The target was a thioredoxin domain-containing protein, with the sequence: MRPFRNLLISSALLLACVQTVAAKPLPDLAFKDLNGHPQRLSSLRGSITVINFWATWCGPCRNELPRLADLAHRYAAKDVRFIAISVDEPKDQSKVAPYLSTNHLTIDAWLGADIDTLGRLHLGNIVPATIILDRDGTPIGRIEGEAQDTDITTYLDWLLSDRKATPPKPLIRRF

The starting design was a 69-residue minibinder: ESELVIELPDRDENGNYRFYLYEPGKIKTPFGPFKDFEEAEAAFREDLRFRERKFTTEEIRERLERALR

This is the structural model for those sequences.
């Protein structure tokens, strides 16, 4: 019979937990898509996301929307999502899908935003309004009013870079 | 009947007019810049058409004049 001596070398690995002061996360707001299926902001995690708030009755929103659809197409291969969320009231929500279809606008769209949605996202009370989220849902930029393409591409190109350059301004007002 | 408000927050660097269109307690829409009242009136008339609301030319002009005070 061989005596077995187990020499257990326990290395105490001291993991230094770096305490990060995290910004308060955005609420996981709920919407619906054009087919009536539930959608939540958390479903966008994993992608850089451009969320635009608009309405069918909003003239400046209608001017901006074709340019947003073009940007969505240009950034599609880079795992960037564009979501156009309507603030049309329930009685007018049925106008959203026909508007996009008639104008040949290929962009993901959700319904069910309102003035409370804008307030909870710190977007004021104006449409159009845009918020840009990092892959983890962190808000990186907000645009109040009709965005110029460079307002959006500046955020996206920085997010897609090594991020060593100074970050873009967190808020742009175009009114 | 709900009131439709036209509000003028500021002129831009070139002295052009900028307006908000909204109903009280509702989401605002910024319009402009416009070079003159005729251009602003045309833009608001087109926007009101999308809202399925009708105002006379005088009603729109009256609201634009109020916004400038």
């Amino acid at each position: 019979m061989r005596p077995f001596r187990n020499l257990l070398i326990s290395s105490a690995l001291l993991l230094a937990c770096v305490q990060t002061v995290a910004a308060k996360p955005l609420p996981d707001l709920a919407f619906k898509d054009l087919n009536g299926h539930p959608q939540r902001l958390s479903s966008l995690r994993g992608s850089i996301t451009v969320i635009n708030f608009w309405a069918t009755w909003c003239g400046p929103c209608r001017n901006e929307l074709p340019r947003l659809a073009d940007l969505a197409h240009r950034y599609a291969a880079k795992d960037v999502r564009f979501i156009a969320i309507s603030v049309d009231e329930p009685k007018d929500q049925s106008k959203v899908a026909p508007y996009l279809s008639t104008n040949h606008l290929t962009i993901d769209a959700w319904l069910g935003a309102d003035i409370d949605t804008l307030g909870r996202l710190h977007l004021g009370n104006i449409v159009p309004a845009t918020i840009i989220l990092d892959r983890d849902g962190t808000p990186i930029g907000r645009i109040e009013g009709e965005a110029q393409d460079t307002d959006i591409t500046t955020y996206l190109d920085w997010l897609l870079s090594d991020r060593k350059a100074t970050p873009p301004k967190p808020l742009i007002r175009r009114f | 009947e709900s009131e439709l408000v036209i509000e003028l927050p500021d002129r831009d660097e070139n002295g052009n007019y900028r307006f908000y269109l909204y109903e009280p307690g509702k989401i605002k829409t910024p319009f402009g810049p416009f070079k003159d009242f005729e251009e602003a009136e045309a833009a608001f008339r087109e926007d009101l058409r999308f809202r399925e609301r009708k105002f006379t030319t005088e009603e729109i002009r009256e609201r634009l004049e109020r916004a400038l005070r």

The site comprised target loop residues, including W57, V87, E89, N125 to P128 and F175, and helical residues such as P60, R62, K95, I115 and L118. A binder loop set I27 among hydrophobic target side chains, while the backbone of its neighbor K28 hydrogen-bonded to that of target N125 and V127. The binder's first helix lay against target W57, G59 and R62.

All structures and outcomes here were computed, and none came from an assay. Each mutant was made from, and compared with, the best design so far, called the baseline.

The first mutant carried I27→W, replacing a loop isoleucine that touched target W57, V87, D114, I115, L118, I126 and V127. It was predicted to grip the target about as firmly as the baseline and was not kept. Tryptophan retained most of these contacts, trading target I126 for N125, which suggested that the patch tolerated extra bulk without rewarding it.

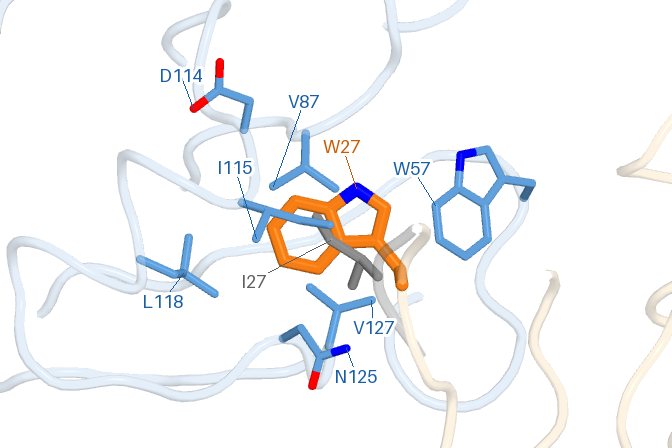
Binder edit I27→W, with the old side chain in gray, the new one in orange and target residues, including W57, V87, I115 and V127, in blue. Here and below, any dashes link polar atoms that lie close in one sampled model; a bond that most other predictions lack is treated as absent in the text.

In K26→L/F50→N, the binder's loop lysine had formed a salt bridge with target E89, and its helical phenylalanine had rested against target R62. For predicted binding, this was a step backward. The mutant could not be placed reliably on the target, and either edit might have been responsible.

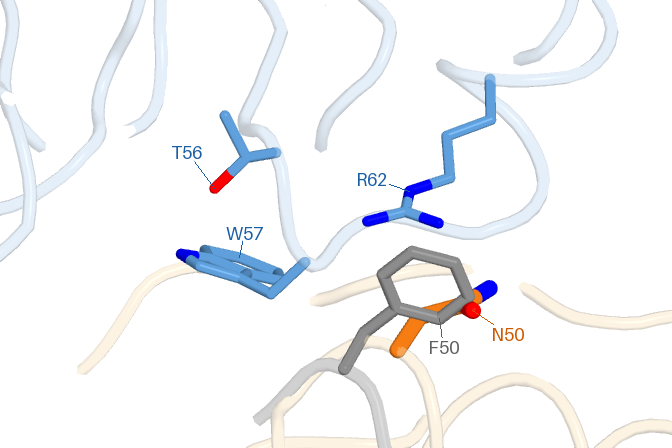
Binder edit F50→N beside target T56, W57 and R62.

Y20→E replaced a tyrosine on the binder's second strand that lay against target I126 and F175. The model estimated that it boosted binding, and the mutant became the baseline. The glutamate made no persistent contact, and binder R18 lost its hydrogen bond to the target F175 backbone, so the contacts did not explain the gain.

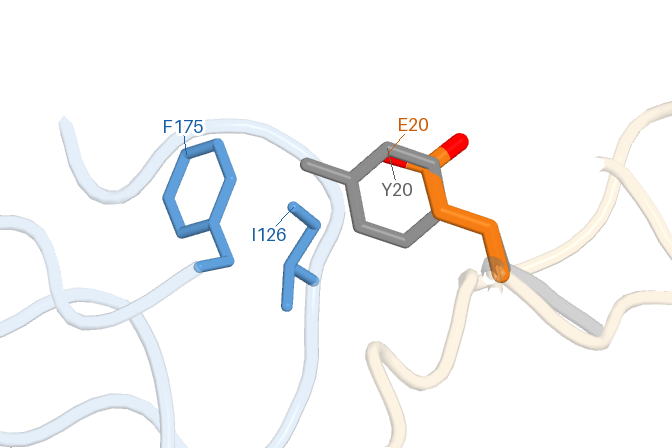
Binder edit Y20→E with target I126 and F175.

F50→Q changed the helical phenylalanine, which in this baseline touched target R62 and Y99. As modeled, it appeared to impair binding. Glutamine still reached R62 but not Y99, and binder I27 lost contact with target W57. A polar amide was probably a poor substitute for the nonpolar surface of the ring.

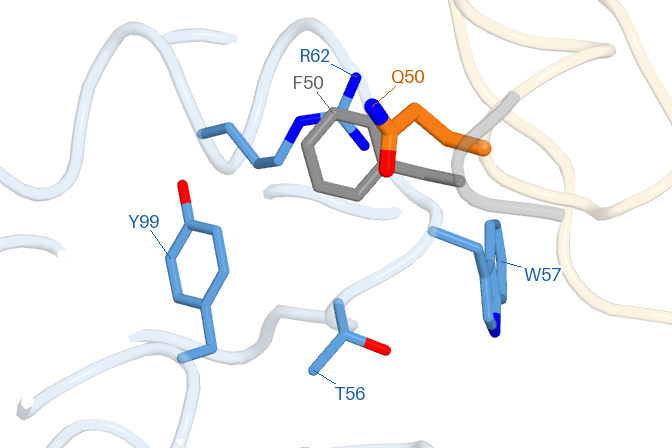
Binder edit F50→Q with target T56, W57, R62 and Y99.

I27→Q/F31→W altered the isoleucine in the hydrophobic patch and a third-strand phenylalanine that contacted target P60. The computed outcome was strongly negative for binding, with no dependable arrangement of the complex. Burying a polar group in the patch was a plausible cause, although the larger ring at binder position 31 could also have contributed.

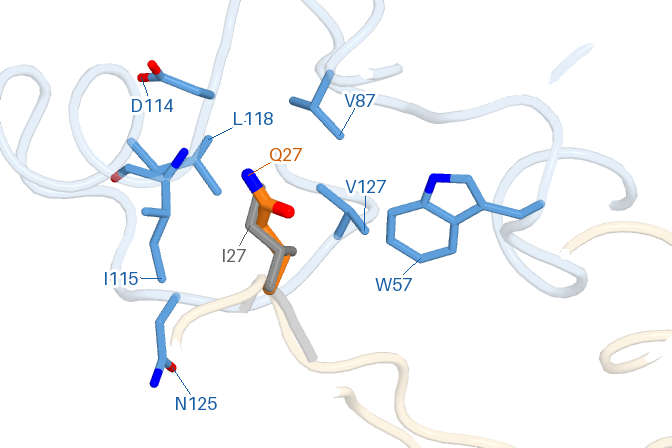
Binder edit I27→Q among target residues including W57, V87, I115, L118 and V127.

D47→P/E52→D changed two acidic binder residues. Helical D47 had hydrogen-bonded to the target G59 backbone and paired with target R62, while loop residue E52 had paired with target K95. The predicted grip was about as firm as before, and the baseline stood. Proline made no lasting contact, and D52 formed a salt bridge with target K91, close to the like-charged target D92. Gains and losses across the interface may have canceled.

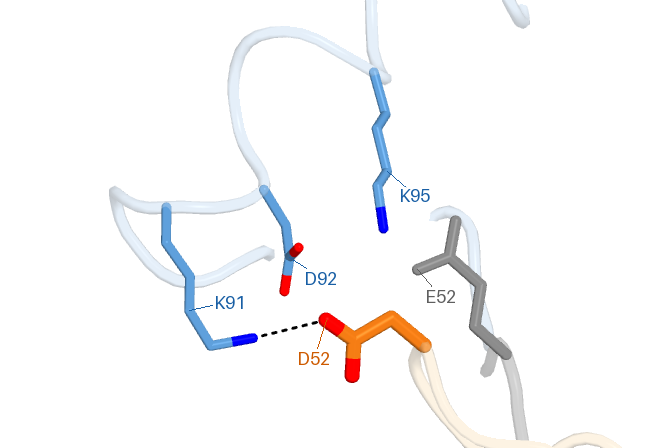
Binder edit E52→D with target K91, D92 and K95.

E52→Y put an aromatic ring in place of the glutamate that paired with target K95. In terms of predicted binding, it was a large step backward. No trustworthy placement emerged, but the contrast with the aspartate-bearing mutant suggested that a negative charge mattered near these target lysines.

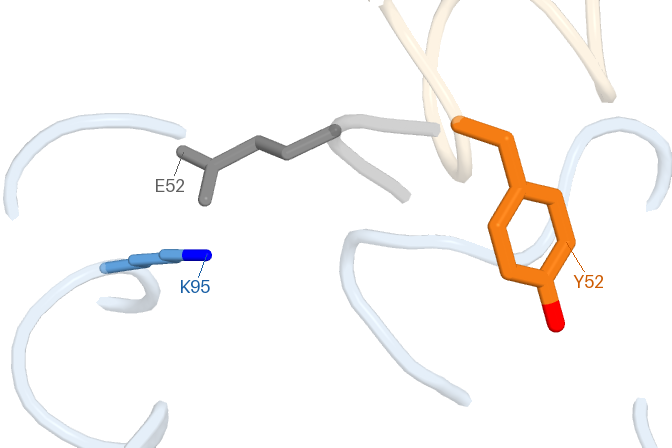
Binder edit E52→Y, overlaid on the earlier design's pose, with target K95.

E20→P/F50→D replaced a strand glutamate that had no stable target partner and the phenylalanine lying against target R62 and Y99. The model estimated that binding was greatly diminished, and it left the binder's position uncertain. Proline may have disrupted the strand's backbone hydrogen bonding, and aspartate may have suited neither the helix nor its packing. The two effects could not be separated.

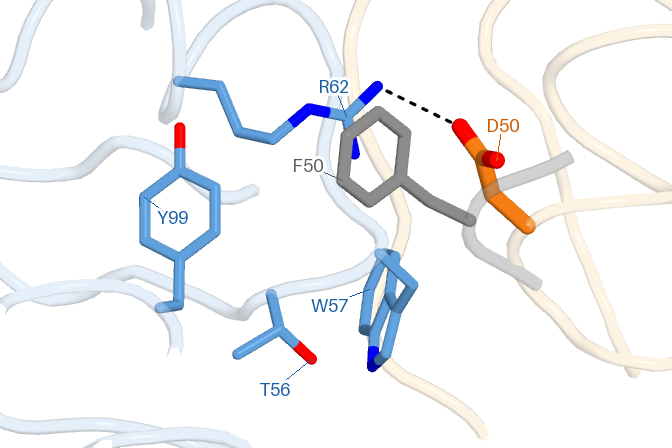
Binder edit F50→D with target T56, W57, R62 and Y99.

T29→W enlarged a third-strand residue that touched target P60. In the model, it appeared to weaken binding. Tryptophan contacted target W57 instead, while binder I27 lost W57, binder R18 stopped packing against target F175, and binder D47 lost its bond to target G59. Despite some new contacts elsewhere, the bulky ring probably unsettled the neighboring fit.

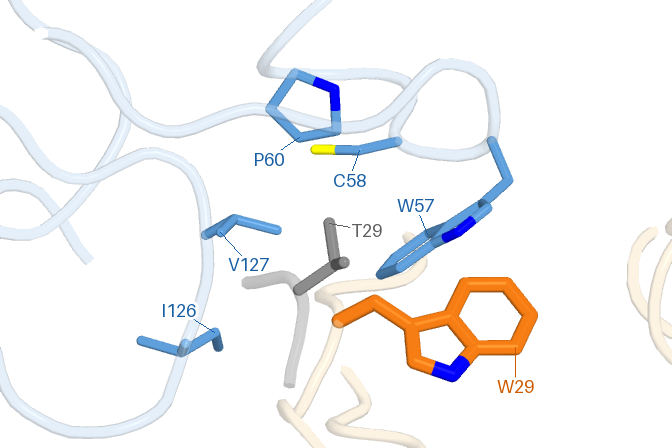
Binder edit T29→W with target W57, C58, P60, I126 and V127.

I27→V shortened the loop isoleucine seated among target W57, V87, I115, L118 and V127. The computed outcome was positive for binding, and the edit was carried forward. Valine kept those partners and gave up target D114 and I126. Binder T29 shifted from target P60 to W57, and binder K26 gained packing against target E89. A smaller, still hydrophobic side chain may have let the loop settle better.

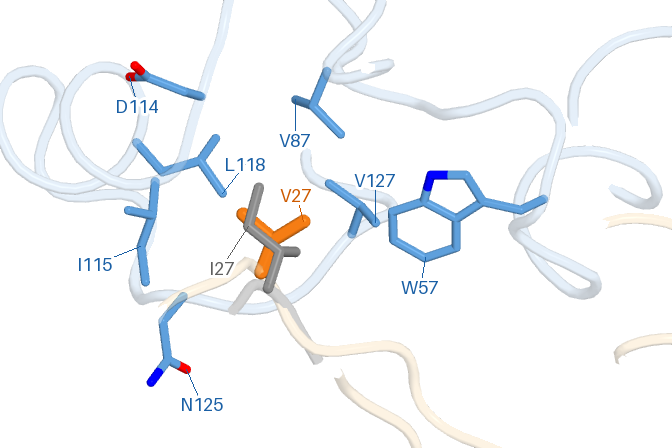
Binder edit I27→V among target residues including W57, V87, I115, L118 and V127.

K28→P changed the loop residue that made backbone hydrogen bonds with target N125 and V127 and leaned on target I126. The mutant was predicted to grip far less firmly, and its contacts could not be assigned with confidence. Proline lacks an amide hydrogen and restricts backbone shape, so it probably broke this pairing.

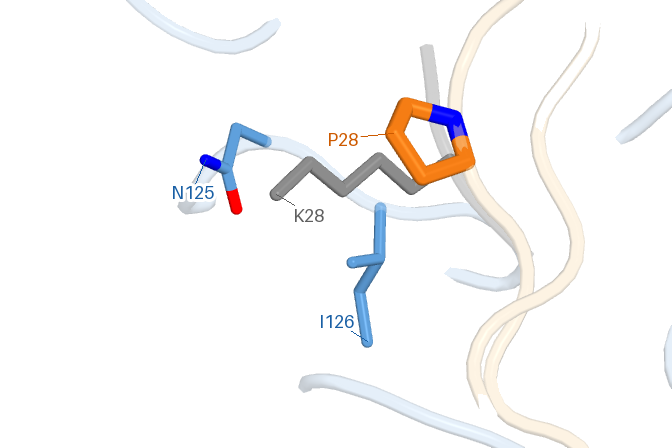
Binder edit K28→P with target N125 and I126.

R18→K exchanged a loop arginine that, in the current baseline, both rested on target F175 and hydrogen-bonded to its backbone. For predicted binding, it was an improvement, and it entered the baseline. Lysine preserved the hydrogen bond and the positive charge. No new contact accounted for the gain.

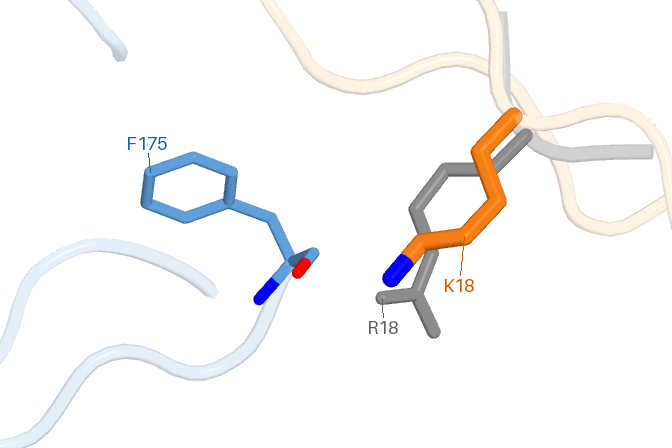
Binder edit R18→K beside target F175.

F50→L/F55→Y replaced the helical phenylalanine, then touching target R62, and a loop phenylalanine with no consistent target contact. The model estimated that the pair strengthened binding, and both edits were kept. Leucine reached target W57 as well as R62, while Y55 remained without a partner. Binder T29 gained target C58 but lost a hydrogen bond to target V127, and binder V27 lost target L118. The leucine packing offered a possible explanation, but neither edit was tested alone.

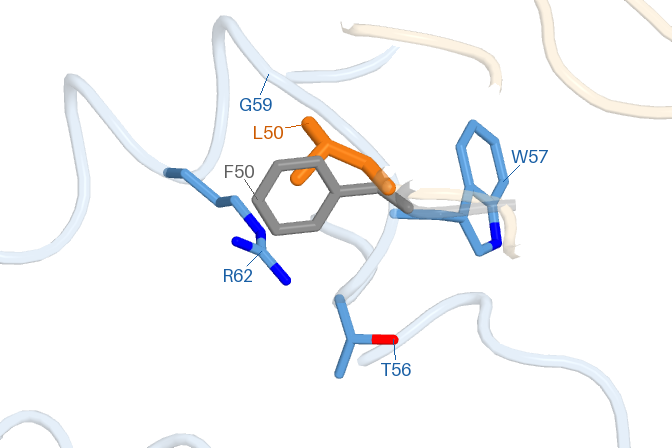
Binder edit F50→L with target T56, W57, G59 and R62.

G25→R added a long, charged side chain at a loop glycine that only grazed target I115. As modeled, it appeared to impair binding severely, leaving no well-defined complex. The loop may have needed a backbone shape that glycine adopts more easily than other residues.

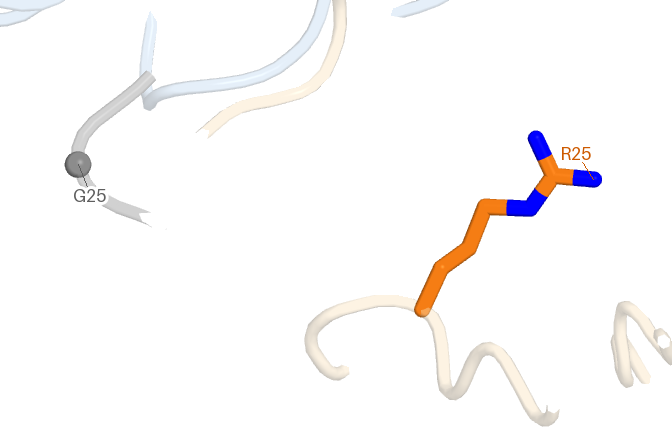
Binder edit G25→R, overlaid on the earlier design's pose.

K26→N replaced the loop lysine that lay against target E89 and formed a salt bridge with it. The computed outcome was essentially flat for binding, so lysine stayed. Asparagine hydrogen-bonded to E89, suggesting that a neutral polar partner could stand in for the charge pair.

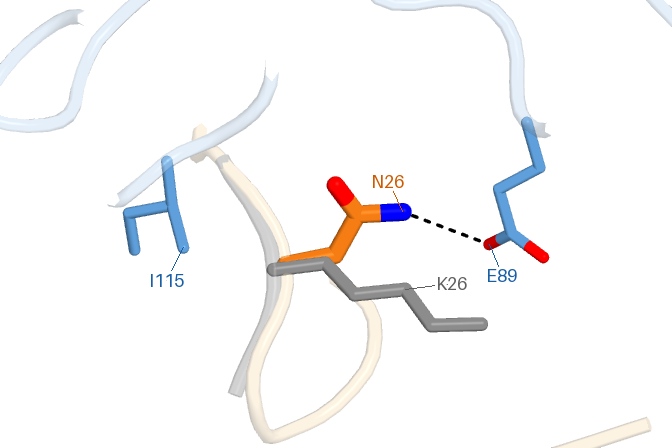
Binder edit K26→N with target E89 and I115.

P30→M changed a third-strand proline that sat against target I126 and F175. It yielded a binder expected to hold the target less firmly than the baseline. Methionine touched the same residues, so the contacts did not explain the loss, though proline's rigidity may have helped to shape this segment.

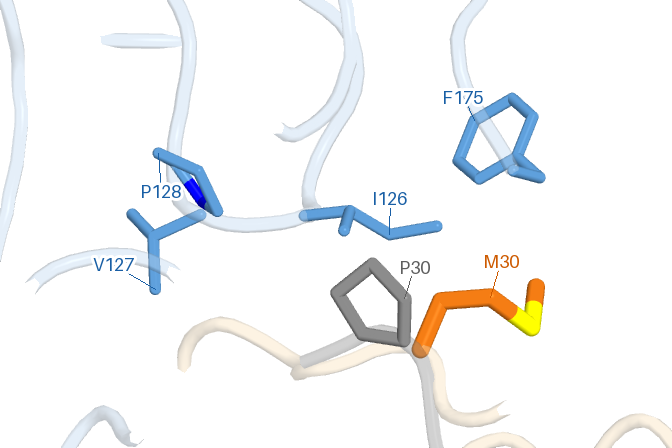
Binder edit P30→M with target I126, V127, P128 and F175.

K18→Y replaced the loop lysine that touched target F175 and hydrogen-bonded to its backbone. In terms of predicted binding, it was a major setback. Tyrosine lay against F175 without the hydrogen bond, and binder T29 moved from target W57 and C58 back to P60. Because F175 ended the target chain shown, a positive side chain may have been favored near its terminal carboxylate.

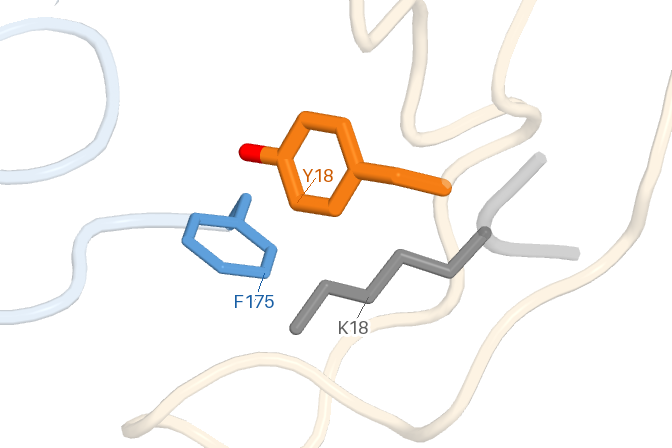
Binder edit K18→Y beside target F175.

The best design overall carried R18→K/Y20→E/I27→V/F50→L/F55→Y. It was predicted to bind far better than the starting design, with a confidently modeled interface, and its sequence was: ESELVIELPDRDENGNYKFELYEPGKVKTPFGPFKDFEEAEAAFREDLRLRERKYTTEEIRERLERALR

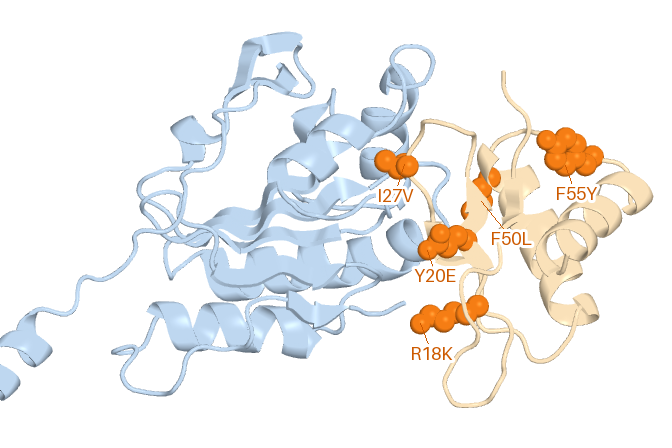
The whole final complex, with the target in pale blue, the binder in pale orange and side chains that differ from the start as orange spheres.

Taken together, the predictions favored an interface built on binder positions 27 to 30. Position 27 did best with a small hydrophobic side chain against target W57, I115 and V127, and position 28 with a backbone free to pair with target N125 and V127. Threonine was preferred to tryptophan at 29, next to target W57 and C58, and proline to methionine at 30, next to target I126 and F175. Around this core, the favored binder had lysine at 18 for the target F175 backbone, a positive or polar residue at 26 for target E89, a nonpolar one at 50 for target W57 and R62, and an acidic one at 52 for target K95 or K91. Glutamate outperformed tyrosine at binder position 20 for no evident reason. The predictions argued against arginine at binder position 25, proline at 28, tyrosine at 18 or 52, and polar residues at 50, and, less certainly, against a polar residue at 27.